Q: What is the target, and where does the binder sit?

A: It is an HTH LytTR-type domain-containing protein from Flavobacteriaceae, possibly just one domain of it. The binder, a 94-residue minibinder, starts out along the target's N-terminal helix and some residues beyond it. All structures and binding effects here are model predictions, not experimental findings.

Q: The target sequence is: MELKNEKLAEEINALSKLNLNLSNYKDKISKKIEDDSLGLSDKDDSTTPKKRILTYLKDKLISIKVDEISFINTEHSITTICCLNGKKYTSNSSLDELYASLDKTLFFRANRQFVLSAKGIDEILRYGNNQLKIKTTPTSNNSIIISKNKASEFKKWLDM

The starting binder is: NKEKEEIIKLEKMLEILIKILGNKVSEETKKFIKKEMLKILKEPETTSKGLNFVKEQTNIAMKNMGNYSLEQQYIIIDFYIFYNKFLIRKLKKQ

In silico complex, binder last:
């Protein structure tokens, strides 16, 4: 029992260390890709840091500015980023992972299926028993409901 | 359930990986990699042989990374990070 647990811990640590190396390499590549897309340094205010989400369609890498996002949803293991202009992109990252990387003053986790951008919220409606229904622009295919338990947190977030 | 959703996601990411390998890797080798990676995902327990295969493939990918564009390198690395995270969770369950 004790020997098996030690071997298992060694296997987990080895694989975790390998993943740390991969993550460090990924960060270097992400910086190179971002720097290449910005190319020449402009001296205007557009040099203010902006977060981007990298995703891909088949074998083509796509860089999405977070300030262009209306909402992100997940359905049947498919995570979709819906932009303010109506363009939609799939992501291989989970909704949890994407939300973890986003600025919480600009994005709110409405429920298990939706992350909302402040920019994407069009209407906030009372719904049922102390719930809120959110309408986005562009309109989402599915209803976006914020539960009673989260409604207070959402209203507080709106005031930030 | 959550595990089934992750397997579906990893299956899709694996298809993309195989396409990126393209003609840089023989068709026989691509079939073998795909077959073994799928088998390891679906087994109830990760075996020592399966774990060694994944570590070896991760190391081969890192060694050969220079053969790919930066965008392709990102996608290859992203695949192995998520695949290996799935294996870590399986090992913790065992």

Each design mutates the binder and is compared with the current lead, initially this sequence. What does L91I do?

A: L91, in binder helix 4, packs against target I12. Predicted binding is essentially unchanged, so the start remains the lead. Isoleucine keeps that contact and adds target L8, suggesting either hydrophobic shape fits.

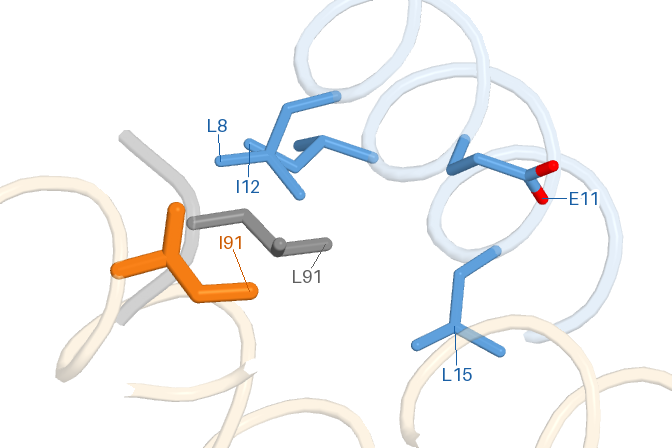
L91I near target L8 and I12, with the old side chain gray, the new one orange and target residues blue. Dashes in these pictures mark polar contacts in a single prediction; a bond that most other predictions lack is treated as absent in the text.

Q: What about M62Q?

A: M62, in helix 3, lies against target L22 and Y25. The model finds binding about as likely, and the mutation is set aside. Glutamine retains only L22, so this contact with Y25 seems dispensable.

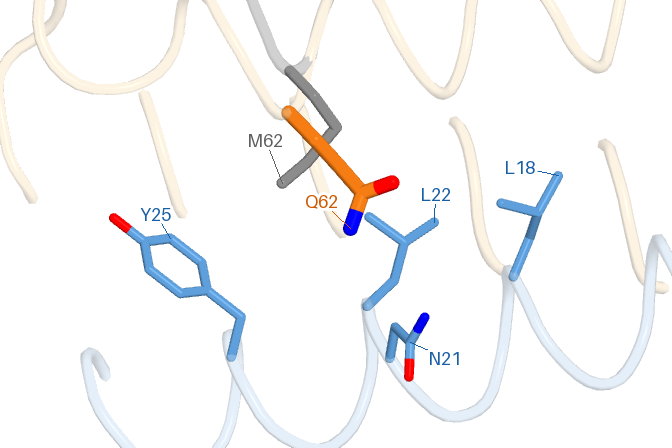
M62Q beside target L22 and Y25.

Q: And I77V?

A: I77, in helix 4, touches target L22, Y25 and K26. No real change in binding is predicted, and the lead stands. Valine reaches all three, apparently making the extra carbon unnecessary.

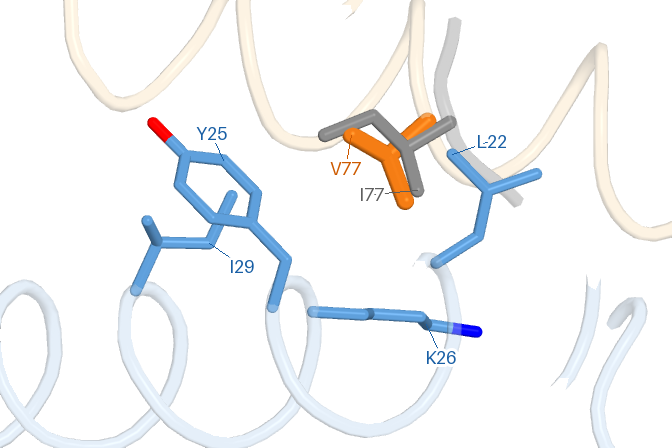
I77V with target L22, Y25 and K26.

Q: What happens with F82L?

A: F82, also in helix 4, has no steady target contact. Predicted binding stays level, so phenylalanine remains. Leucine picks up target N92, evidently to little effect.

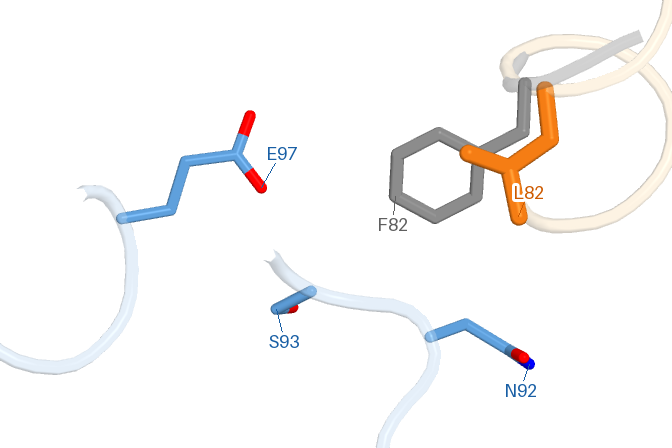
F82L near target N92.

Q: How does M62W fare?

A: It replaces the methionine on target L22 and Y25 with a bulky ring. The design is about equally likely to bind, by the model, and is not kept. Tryptophan touches both residues; the position appears tolerant of size as well as polarity.

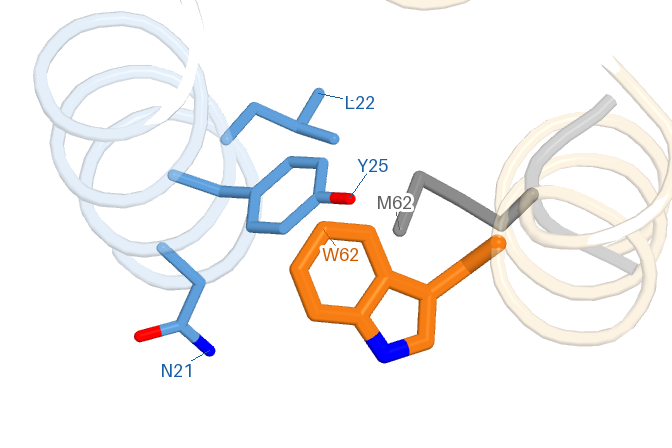
M62W against target L22 and Y25.

Q: What about E71P?

A: E71, near the start of helix 4, rests on target L61. The mutation is predicted to strengthen binding and becomes the current lead. Proline only grazes target I33 and L61, so contacts do not explain the gain. Its rigid ring may stabilize the helix's first turn, where proline is often well accommodated.

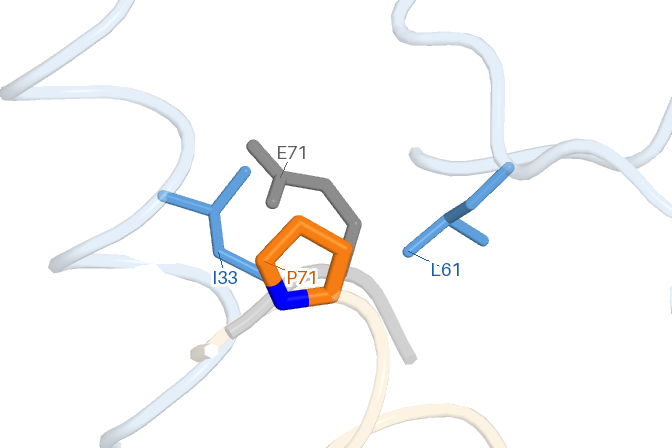
E71P with target I33 and L61.

Q: And K12R?

A: K12, in helix 1, makes no lasting target contact. The design is less likely to bind, by the model, and is dropped. Arginine finds no partner either, leaving the loss unexplained.

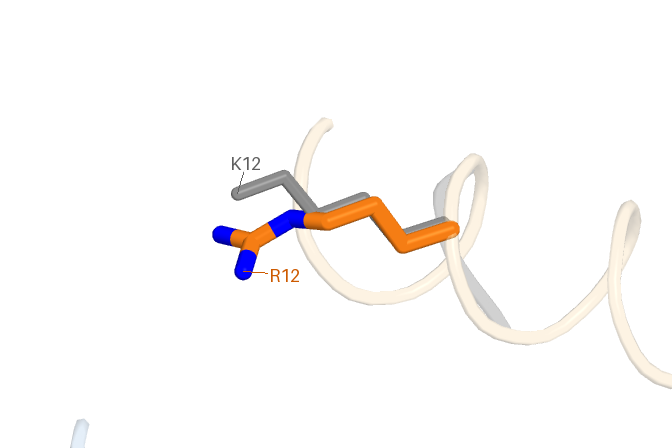
K12R, with no target residue close enough to draw.

Q: What does I81Y do?

A: I81, in helix 4, packs on target L22 and S23, and its backbone hydrogen-bonds to target N19. Tyrosine is predicted to weaken binding, so isoleucine stays. The ring touches N19 and S23 and the backbone bond survives, but L22 is lost. A compact aliphatic group probably fits that leucine better.

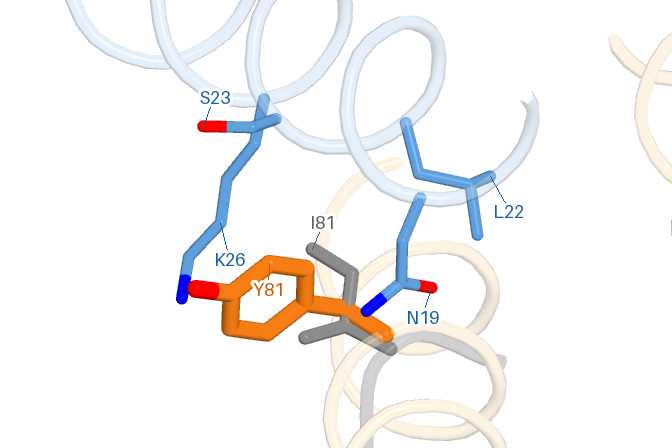
I81Y among target N19, L22 and S23.

Q: What about D78Y?

A: D78, in helix 4, forms a salt bridge with target K26 and hydrogen bonds with target Y56 and N92. This design is far less likely to bind, by the model, and is discarded. Tyrosine merely leans on K26, which likely cannot replace the charge pairing and hydrogen bonds.

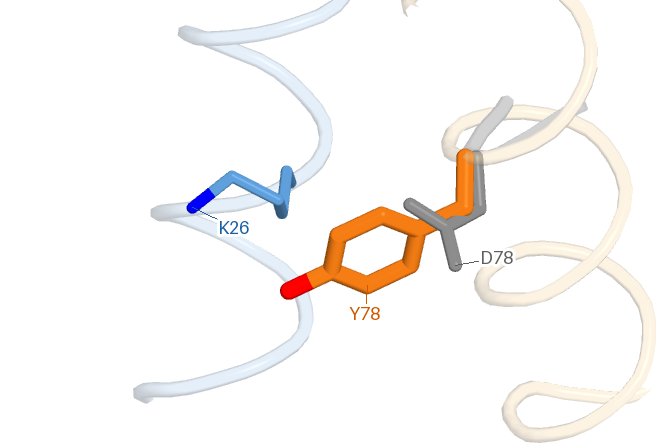
D78Y near target K26, with the old binder laid onto the new pose.

Q: And T58N?

A: T58, in helix 3, contacts target L18 and L22. Predicted binding hardly moves, and threonine is retained. Asparagine touches only L18, suggesting some slack here.

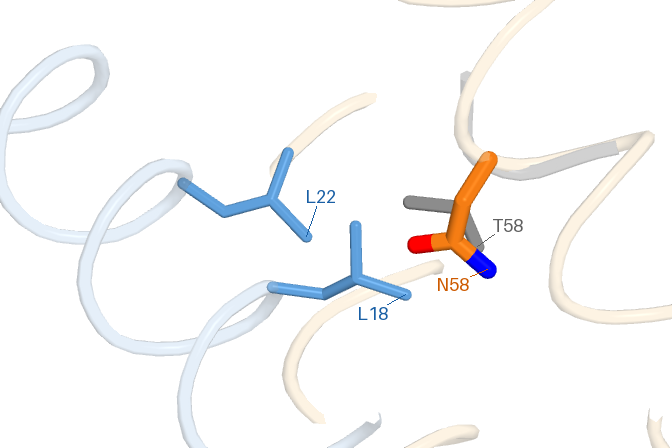
T58N beside target L18 and L22.

Q: How about Q73M?

A: Q73, in helix 4, hydrogen-bonds to target Y25. The swap is predicted to weaken binding and is left behind. Methionine packs on target I29 but lacks the amide, so the missing hydrogen bond may be the cost in this pose.

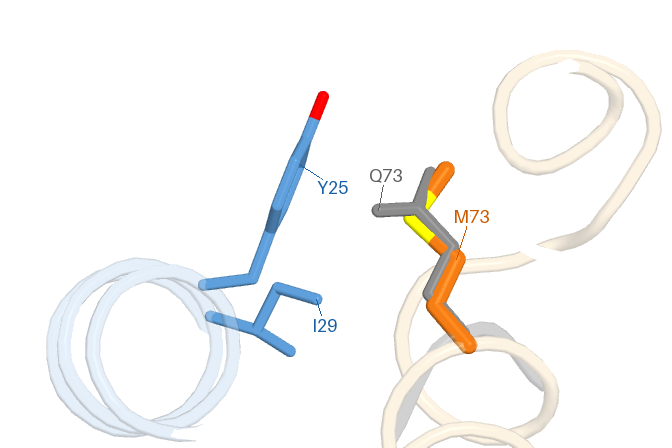
Q73M with target Y25 and I29.

Q: What happens with I16T and K19L together?

A: Both sit in helix 1, where I16 packs on target D59 and K19 brushes it. The pair is predicted to strengthen binding and is carried forward.

The pose shifts. T16 packs on target E123 and I124 and hydrogen-bonds to the backbone of I124, while L19 meets target I124 and M160. Binder K9 and K24 gain salt bridges to target D122 and D159, respectively, although binder Q73 loses its bond to target Y25. A hydroxyl for the strand's backbone and a leucine for the hydrophobic patch plausibly suit this surface, but neither mutation can take sole credit.

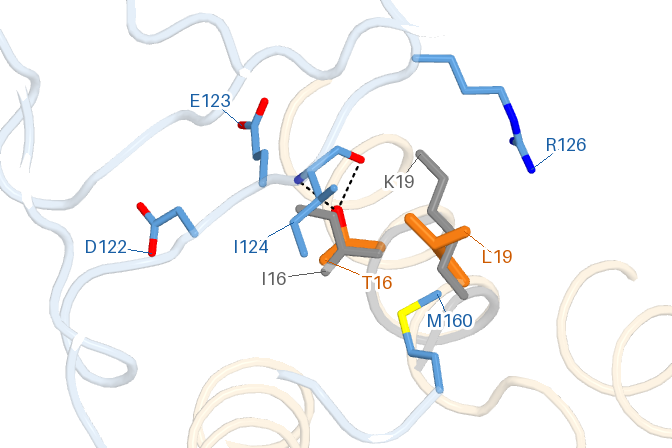
I16T and K19L near target E123, I124 and M160, with the old binder laid onto the new pose.

Q: And T16E with L19K?

A: These replace the threonine on target E123 and I124 and the leucine on target I124 and M160. Together they are predicted to weaken binding, so the lead holds. The pose moves again: E16 sits near the like-charged target D59, K19 has no steady partner, and the salt bridges to target D122 and D159 vanish. Repulsion and lost packing could both contribute.

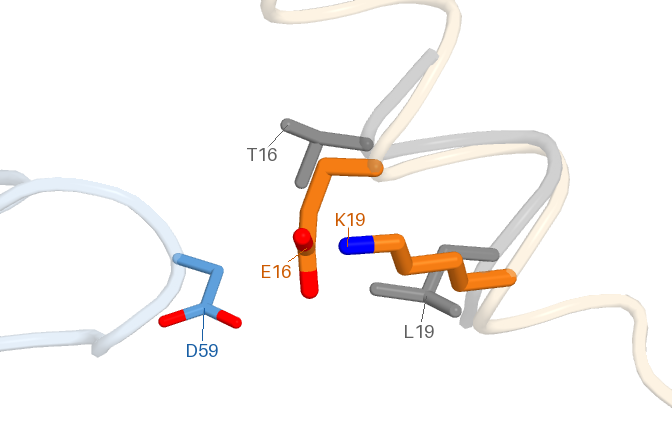
T16E and L19K near target D59, with the old binder laid onto the new pose.

Q: What about M13S with M65T?

A: M13, in helix 1, skims target D122 and E123; M65, in helix 3, packs on target Y25. The combination is predicted to weaken binding sharply and is rejected. S13 still grazes D122, and T65 keeps Y25 while adding a hydrogen bond, so these contacts offer little explanation. Shortening the methionines might disturb the binder's own packing, but their effects cannot be separated.

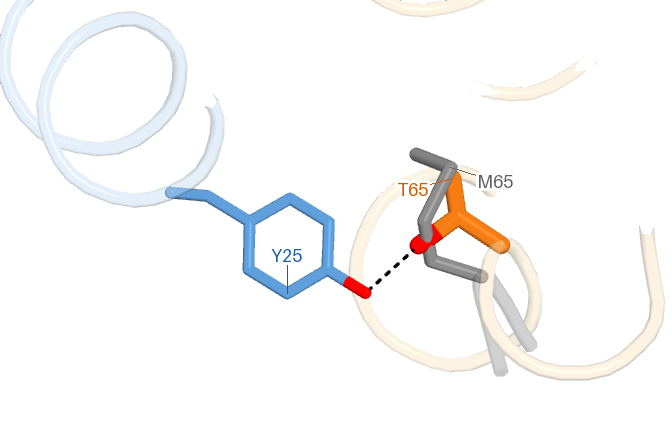
M65T beside target Y25.

Q: What does L19I do?

A: L19 spans target I124 and M160. By the model, the isoleucine design is less likely to bind, so leucine stays. Isoleucine keeps only M160; branching closer to the backbone may prevent it from reaching I124.

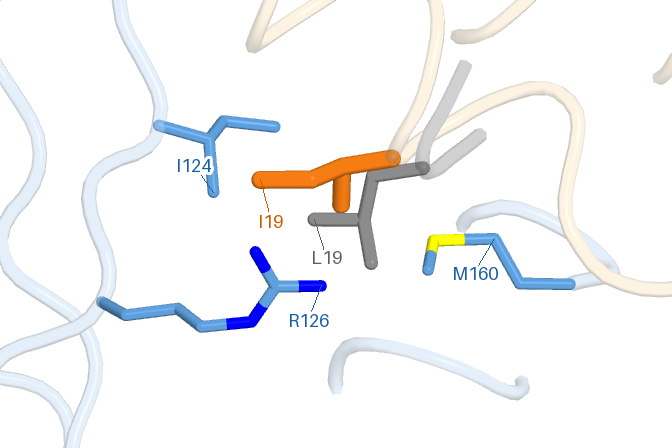
L19I with target I124 and M160.

Q: And L87W?

A: L87, in helix 4, makes only glancing contact with target L15. Predicted binding is much the same, and the lead is unchanged. Tryptophan engages L15 just as lightly, suggesting a peripheral position.

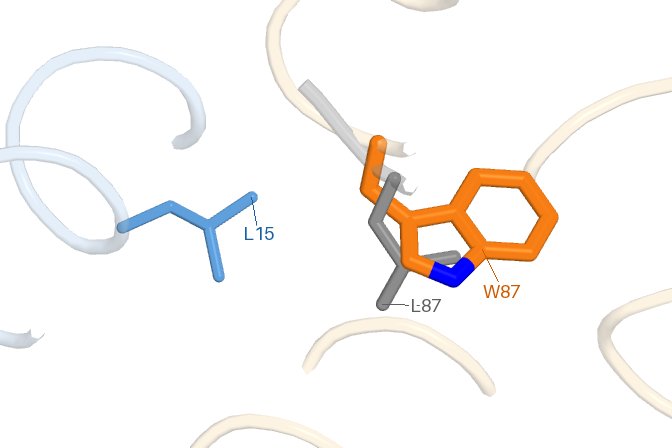
L87W near target L15.

Q: What about D78Y in the shifted pose?

A: Here D78's contact is just the salt bridge with target K26. The mutation is again predicted to weaken binding greatly and is not adopted. Tyrosine scarcely reaches K26, and several helix 1 contacts disappear. Losses in both poses suggest that this charge pair anchors the interface.

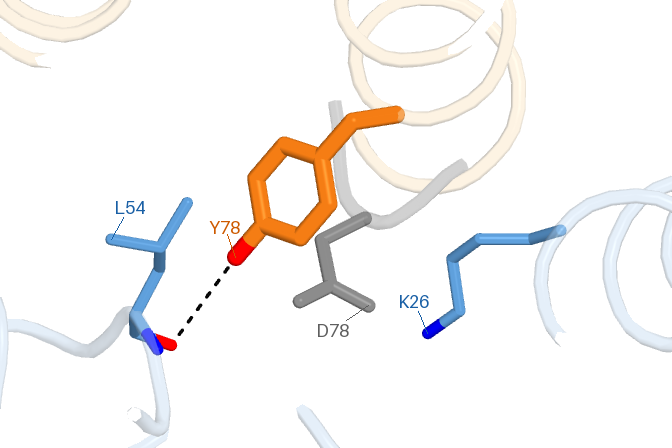
D78Y near target K26 and L54, with the old binder laid onto the new pose.

Q: How does I20A fare?

A: I20, in helix 1, lightly touches target I124, L158 and M160. The design is more likely to bind, by the model, and takes the lead. Alanine only brushes L158, but binder P71 now packs on that residue, and binder N23 and Q72 hydrogen-bond to target D159. Some contacts go, including binder L19 with target M160. Removing bulk may let the target's C-terminal end settle closer.

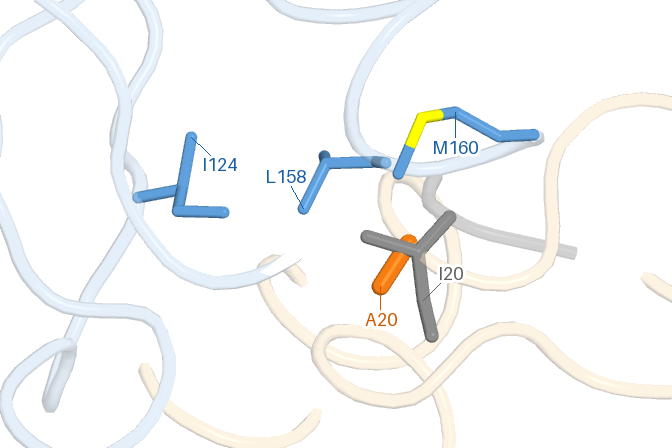
I20A with target I124, L158 and M160.

Q: Which design is best overall?

A: The one combining I16T, K19L, I20A and E71P. By the model, it is far more likely to bind than the start, and its interface is confidently predicted.

Its sequence is: NKEKEEIIKLEKMLETLILALGNKVSEETKKFIKKEMLKILKEPETTSKGLNFVKEQTNIAMKNMGNYSLPQQYIIIDFYIFYNKFLIRKLKKQ

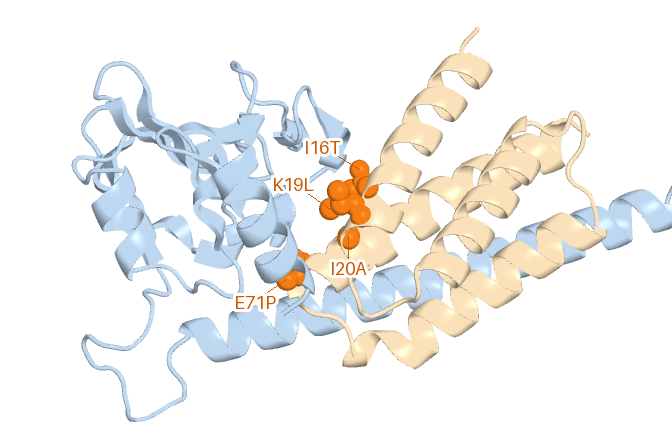
The final complex, with the target pale blue, the binder pale orange and the mutated side chains as orange spheres.

Q: What does this target want from a binder?

A: The predictions favor gripping two surfaces. Along the target's N-terminal helix, they favor binder D78 paired with target K26 and an aliphatic residue at binder position 81 against target L22. Binder N84 hydrogen-bonds to target N19, while binder I88 and L91 cover target L15 and I12. Binder positions 58, 62, 77 and 91 tolerate the substitutions tried.

On the target's strand around I124 and its C-terminal end, the predictions favor threonine at binder position 16 together with leucine at 19, a small residue at 20, and proline at 71 against target W157 and L158. Binder K9 complements the acidic target D122 and E123.

They argue against tyrosine at binder positions 78 or 81, isoleucine at 19, charging 16 and 19 together, and shortening both methionines at 13 and 65. Arginine at 12 and methionine at 73 are also disfavored, though only examined in the earlier pose.